Shaping a minibinder against a bacterial toxin

A phenylalanine in a loop near the target's amino terminus offers a binder both an aromatic ring to lean on and a backbone to hydrogen-bond with. Beside it lies a hydrophobic, largely helical surface bordered by glutamates. The target is a toxin, or possibly one domain of it, from an unclassified member of Candidatus Margulisiibacteriota.

Target sequence: MKYTFSTHFLERLEERNISIEDVAALVYGEVDTIIVPSKTDEEIYLRLGFIRGKGLAVIVNRVTGVLVTVRRMRTNEERLF

Starting minibinder, 71 residues: ELERAIRELVELLASGMPREEKERRFREIISRYPEEIAEHLEFIFEIFNRLAEISPEIAARKLEQLRALLQ

Folding the sequences together gives this model.
């Protein structure tokens, strides 16, 4: 699936010093991933995975294919693995 | 194979060519790879293009970060 990305996503990517390749690996399934729907927005899901020992979360709009933001995994998300 | 493909992309991004020539060369690179790898490379290429529009300095830092991961 072809994805696009928001300005917000790009800002978080730089701000949080997250590698472009780590995001690509997470998005294209190069690692074991878990998909979690957003509890508050029906169009949003989270893609969670560990890349090089780091837990990452990419927030995706499933309707538009836009990557909305990216961050480190939260402790309660890590427990899903 | 993916790592080799990414190395080719990094060399292209570092080349200093005008954007139009980088796009042409990029299309040549991905034509040699399976669709799965081509999509991965296209994702990276598009992010770099967007970052370069915002700040060439940010794009340069992200490129060096990517290069370091390949070592």

Nothing here is measured in a laboratory; both the structures and the outcomes are computed.

The binder's third helix lays Phe43, Ile44, Ile47 and Phe48 across a target patch that includes Phe5, Ile20 and Ala24, while its fourth helix makes more polar contacts around target Glu14 and Asn17. Each variant is built on the running best, initially the starting design. Changed residues always belong to the binder, and their contact partners to the target.

The first variant combines H40M and L51V in the third helix, where His40 hydrogen-bonds to Glu21 and touches Ala24, and Leu51 rests on Leu10. Its predicted effect is to reduce binding. Met40 reaches Ala24, Tyr28 and Glu30 without the hydrogen bond, and Val51 only grazes Leu10. Either change could be responsible.

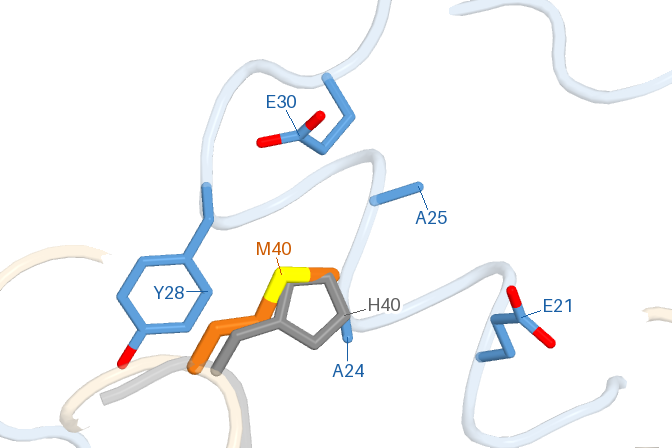
H40M beside target Glu21, Ala24, Tyr28 and Glu30, with the old side chain gray, the new one orange and target residues blue. Here and below, any dashes link polar atoms that lie close in one sampled model; the text goes by what most predictions agree on, which may be fewer bonds.

H40V replaces the same histidine, now alongside I47A, which shortens a third-helix residue lying against Phe5 and Ile20. Predicted affinity improves, and this variant becomes the running best. Val40 meets Tyr28, Ala47 keeps both partners, and binder Phe43 adds contacts with target Tyr3 and Ile20. Smaller side chains may let the helix settle more favorably, and the histidine's hydrogen bond appears dispensable.

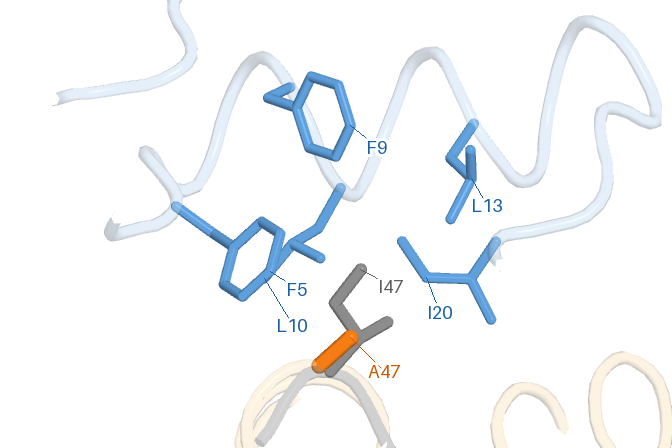
I47A among target Phe5, Phe9, Leu10, Leu13 and Ile20.

E46N and K62N alter both contact helices. Glu46, in the third, leans on Phe5; Lys62, in the fourth, hydrogen-bonds to the backbone of Leu13 and Ile18 and touches Glu14. The complex is expected to be far looser than with the running best. No reliable binding arrangement emerges, perhaps because asparagine is too short to reach the backbone groups that lysine engages.

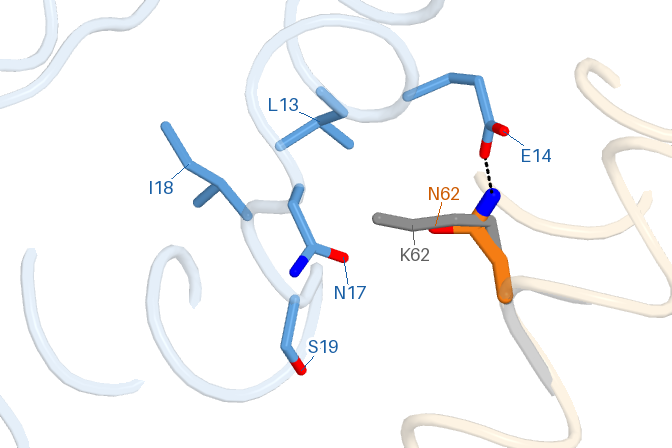
K62N near target Leu13, Glu14 and Ile18.

The next variant carries R50Y and L69K. Arg50, in the third helix, hydrogen-bonds to Thr7 and the Phe5 backbone while resting on Leu10; Leu69, in the fourth, touches Arg52. The variant is modelled as a severely compromised binder. Tyr50 contacts Phe5, Ser6 and Leu10 but makes neither hydrogen bond. Lys69 bonds to Ser19 and forms a salt bridge with Glu21, though close to the positive Arg52. Losing the arginine's bonds is a plausible cost.

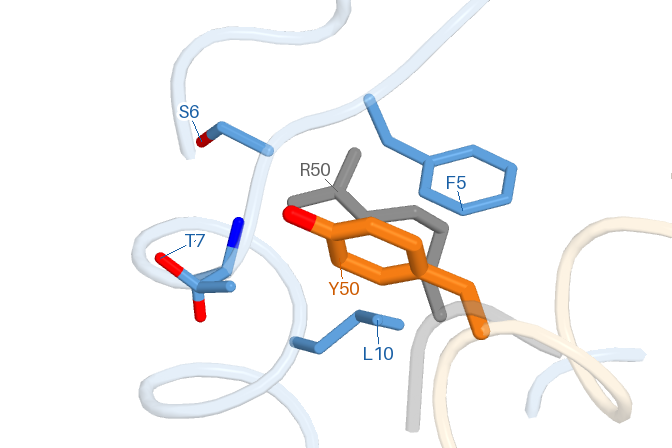
R50Y beside target Phe5, Ser6, Thr7 and Leu10.

E42D shortens a third-helix glutamate with no stable partner in the running best, and I58Q replaces a fourth-helix isoleucine lying against Glu14. Modelled with the target, this seems a much weaker binder. Gln58 still touches Glu14 and Asp42 brushes Lys2, so the contacts do not explain the decline.

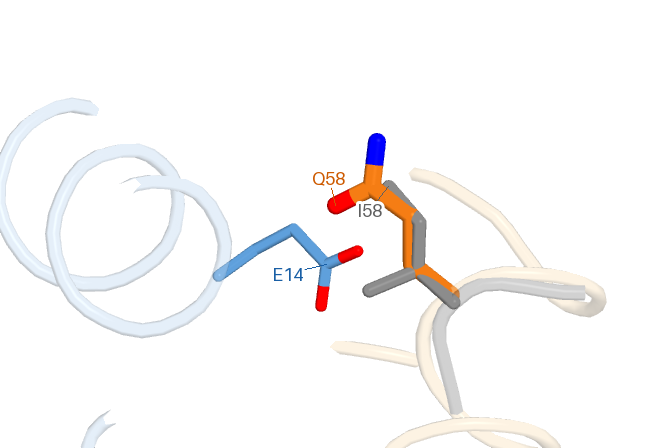
I58Q next to target Glu14.

I6H changes a first-helix residue touching Glu21, while K62F replaces the lysine bonded to the backbone of Leu13 and Ile18. In predicted binding, this is a large step backward, and the binder cannot be placed with confidence. A phenyl ring cannot donate hydrogen bonds to backbone carbonyls, which may account for the loss, although His6 could contribute.

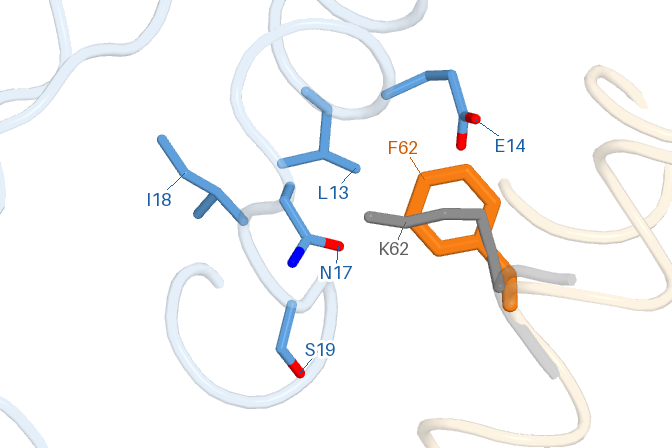
K62F near target Leu13, Asn17 and Ile18.

F43P is paired with Q65V. Phe43 sits amid Tyr3, Phe5, Ile20, Val23, Ala24, Val27, Tyr28 and Leu67, while Gln65, in the fourth helix, hydrogen-bonds to Asn17 and touches Ser19. The computed effect is to reduce binding sharply, leaving no dependable model of the complex. Proline removes the aromatic ring and, lacking an amide hydrogen, may also distort the helix at this point.

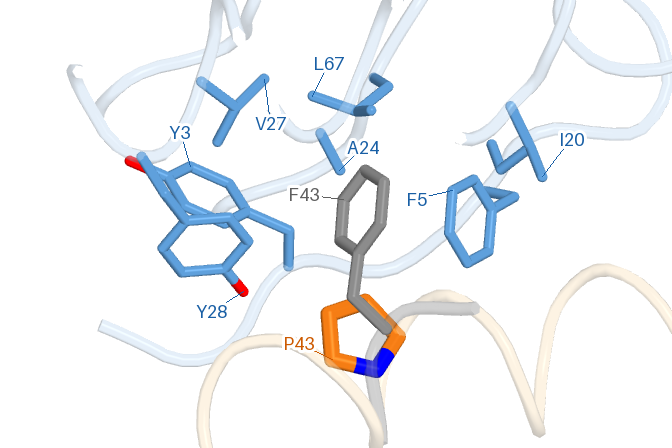
F43P laid onto the earlier design's pose, among target Tyr3, Phe5, Tyr28 and Leu67.

E39L, K62N and L69R come together. Glu39, in the third helix, grazes Tyr28, Lys62 holds the target backbone, and Leu69 rests on Arg52. Predicted affinity worsens greatly. Leu39 contacts Lys2 and Tyr28, and Arg69 forms a salt bridge with Glu21, but Asn62 exchanges the backbone bonds for a hydrogen bond to Glu14. Given the earlier replacements of Lys62, that exchange is the likeliest cause.

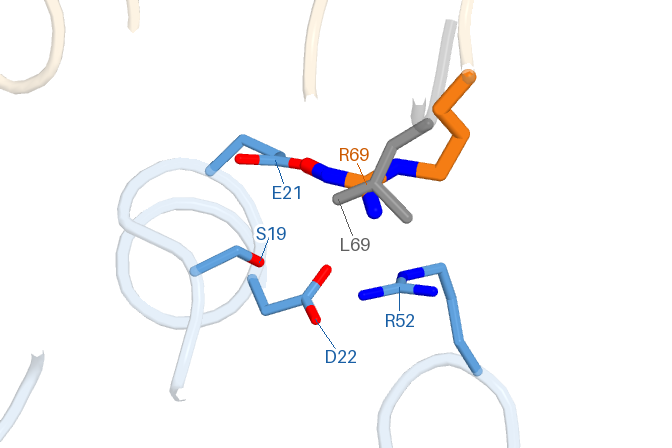
L69R among target Ser19, Glu21, Asp22 and Arg52.

E39R and V40A change neighbors that both face Tyr28, the glutamate only lightly. The complex is predicted to be much looser than with the running best. Both new side chains touch Tyr28, but binder Phe43, Ile54 and Lys62 lose their packing against target Val27, Leu10 and Leu13, respectively. Such scattered losses suggest a shift in how the binder sits.

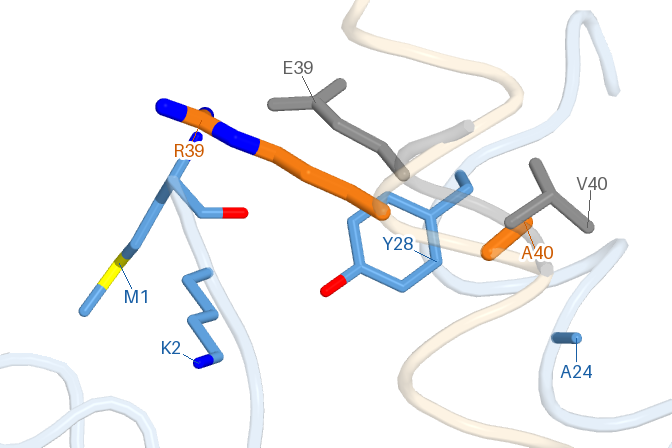
V40A and E39R near target Lys2, Ala24 and Tyr28.

F43A trims away the ring in the hydrophobic patch, and R61S replaces a fourth-helix arginine salt-bridged to Glu14. In the computation, this variant behaves as a far poorer binder, with no well-defined position on the target. A methyl group probably leaves much of the ring's space empty, though the loss of the salt bridge may add to the harm.

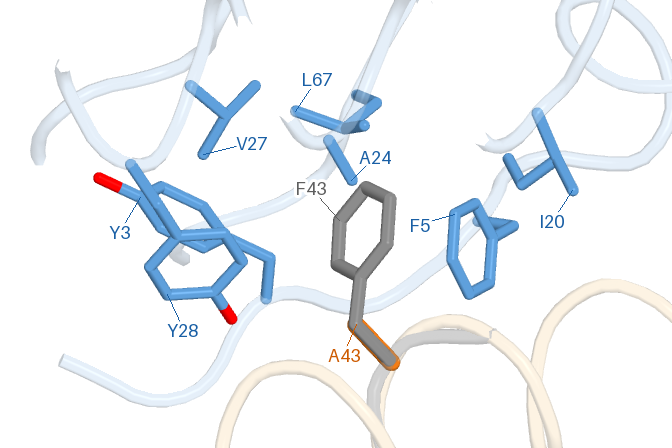
F43A laid onto the earlier design's pose, with target Phe5, Ala24, Tyr28 and Leu67.

E46Q neutralizes the glutamate lying on Phe5, and I58K puts a positive charge where isoleucine meets Glu14. The modelled variant seems a weaker binder. Gln46 scarcely reaches Phe5, and Lys58 touches Glu14 without forming a salt bridge, so nearby opposite charges need not pair. Binder Arg50 also loses its bond to target Thr7, and binder Leu51 its contact with target Leu10, which may contribute.

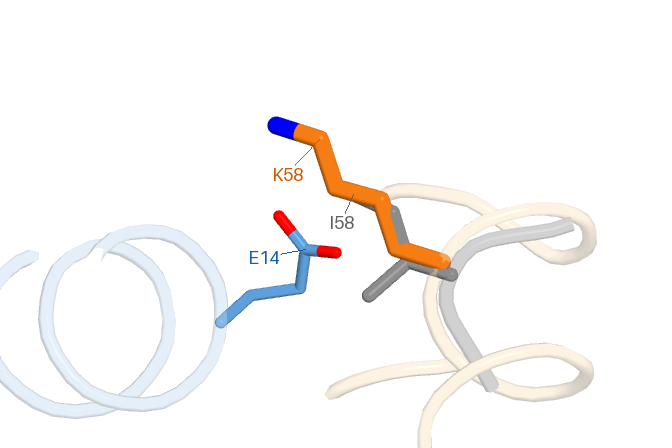
I58K next to target Glu14.

E39F, Q65E and L69V replace residues that respectively brush Tyr28, hydrogen-bond to Asn17 and rest on Arg52. For predicted binding, the combination is a major setback. Phe39 lies against Tyr28, but Glu65 keeps only a faint contact with Asn17, and Val69 just grazes Glu21. Glutamate lacks glutamine's hydrogen-bond donor and valine is shorter than leucine, so the fourth helix may lose its hold at both places.

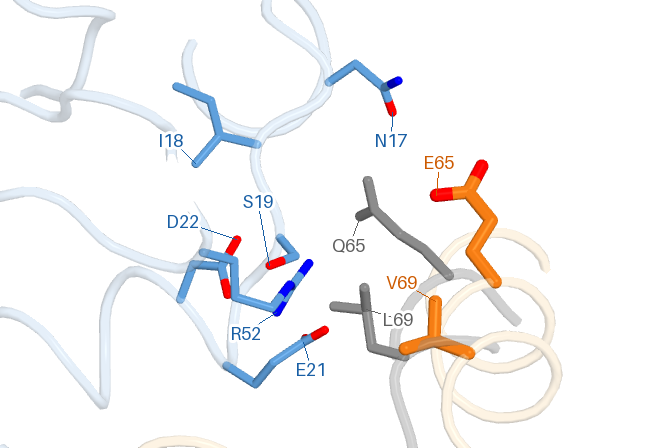
Q65E and L69V near target Asn17, Ser19, Glu21 and Arg52.

Another variant joins E42D, F43R and L66K. Glu42 has no settled partner, Phe43 fills the hydrophobic patch, and Leu66, in the fourth helix, touches Glu21. Their expected effect is to reduce binding greatly, and no trustworthy arrangement is found. Burying a charged arginine among nonpolar side chains is probably costly, in keeping with the other replacements of Phe43.

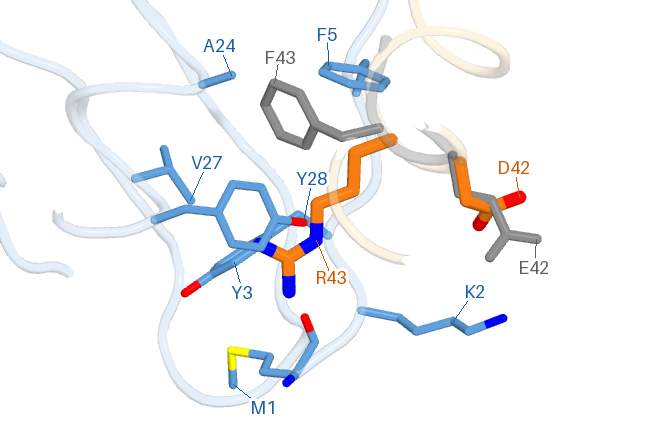
F43R and E42D laid onto the earlier design's pose, near target Lys2, Tyr3, Phe5 and Tyr28.

E42D, at that same unengaged position, next accompanies K62I, at the lysine that bonds to Leu13 and Ile18. Computed affinity falls steeply, and the binder's placement becomes uncertain. Isoleucine offers no side-chain donor to the target backbone, a likely explanation, although every variant carrying Asp42 has also fared poorly.

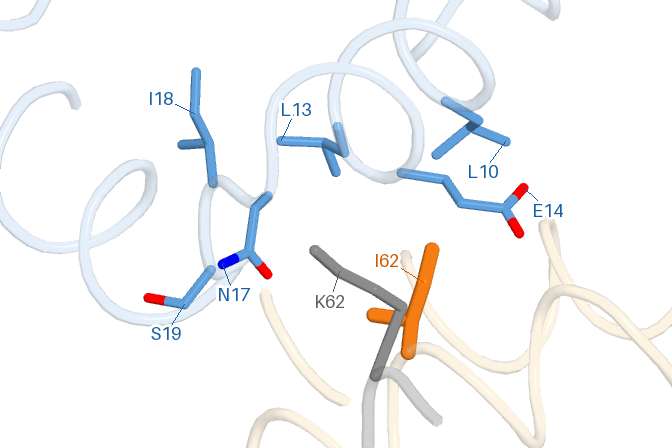
K62I among target Leu10, Leu13, Glu14 and Ile18.

V40P, I54R and L69R span the interface. Val40 touches Tyr28, Ile54 at the end of the third helix touches Leu10, and Leu69 touches Arg52. The complex is predicted to be tighter than with the running best, and all three changes are carried forward. Pro40 keeps the Tyr28 contact, perhaps tolerated because it lies early in its helix. Arg54 retains Leu10 and forms a salt bridge with Glu14, while Arg69 pairs with Glu21 and Asp22 despite the nearby Arg52. Matching the acidic border plausibly helps, though no change is tested alone.

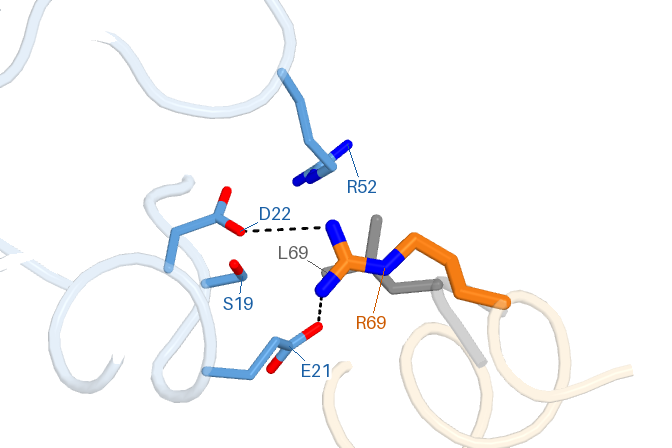
L69R with target Ser19, Glu21, Asp22 and Arg52.

On this new background come E39L and I58G, where Glu39 now rests against Tyr28 and Ile58 against Glu14. In predicted binding, the pair improves on the running best, and both changes are kept. Leu39 contacts Lys2 and Tyr28, while Gly58 hardly meets Glu14. Binder Arg50 regains its bond to target Thr7, binder Phe43 trades target Val27 for Phe9, and binder Arg54 moves from target Leu10 toward Glu11. Leucine may add useful packing while glycine leaves room to adjust. Like L69R, E39L appeared earlier in a losing combination with K62N, showing that a poor variant need not rule out each of its changes.

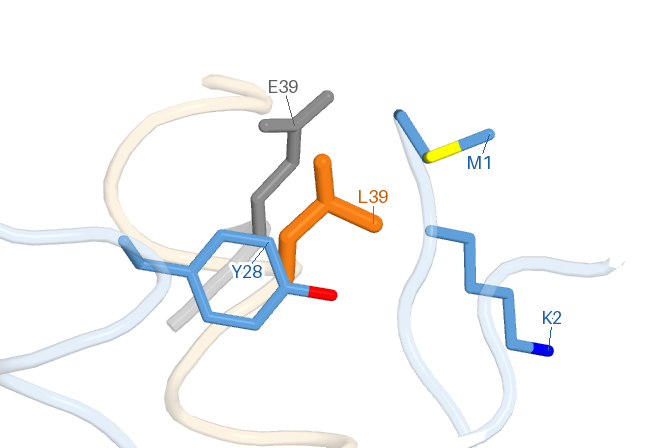
E39L beside target Met1, Lys2 and Tyr28.

This variant is the best overall and is predicted to bind far better than the start. It carries E39L, H40P (by way of valine), I47A, I54R, I58G and L69R.

Final sequence: ELERAIRELVELLASGMPREEKERRFREIISRYPEEIALPLEFIFEAFNRLAERSPEGAARKLEQLRARLQ

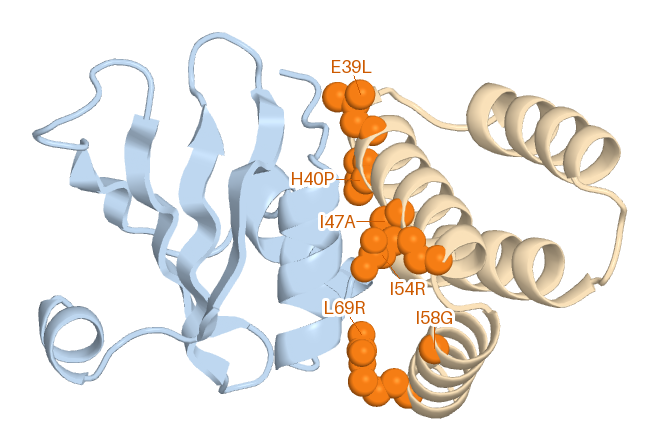
The whole final complex, with the target pale blue, the binder pale orange and the side chains that differ from the start as orange spheres.

The predictions favor a binder that keeps Phe43 in the hydrophobic patch around target Phe5, Ala24 and Tyr28, supported by its own nonpolar Ile44 and Phe48 and a small Ala47. They also favor long hydrogen-bond donors that reach the target backbone, with Arg50 bonding to target Phe5 and Lys62 to target Ile18. At the edges, the preferred design sets leucine and proline at positions 39 and 40 against target Tyr28, has glycine at 58, and directs arginines at 54 and 69 toward target Glu11 and Glu21.

The predictions disfavor a small, charged or helix-breaking residue at binder position 43, tyrosine at 50, and a short or nonpolar side chain at 62. Glutamine or lysine at 58, aspartate at 42 and an amide in place of Glu46 likewise appear only in losing variants. Because the changes always come in groups, these preferences are inferences, best supported for keeping the binder's Phe43 and Lys62.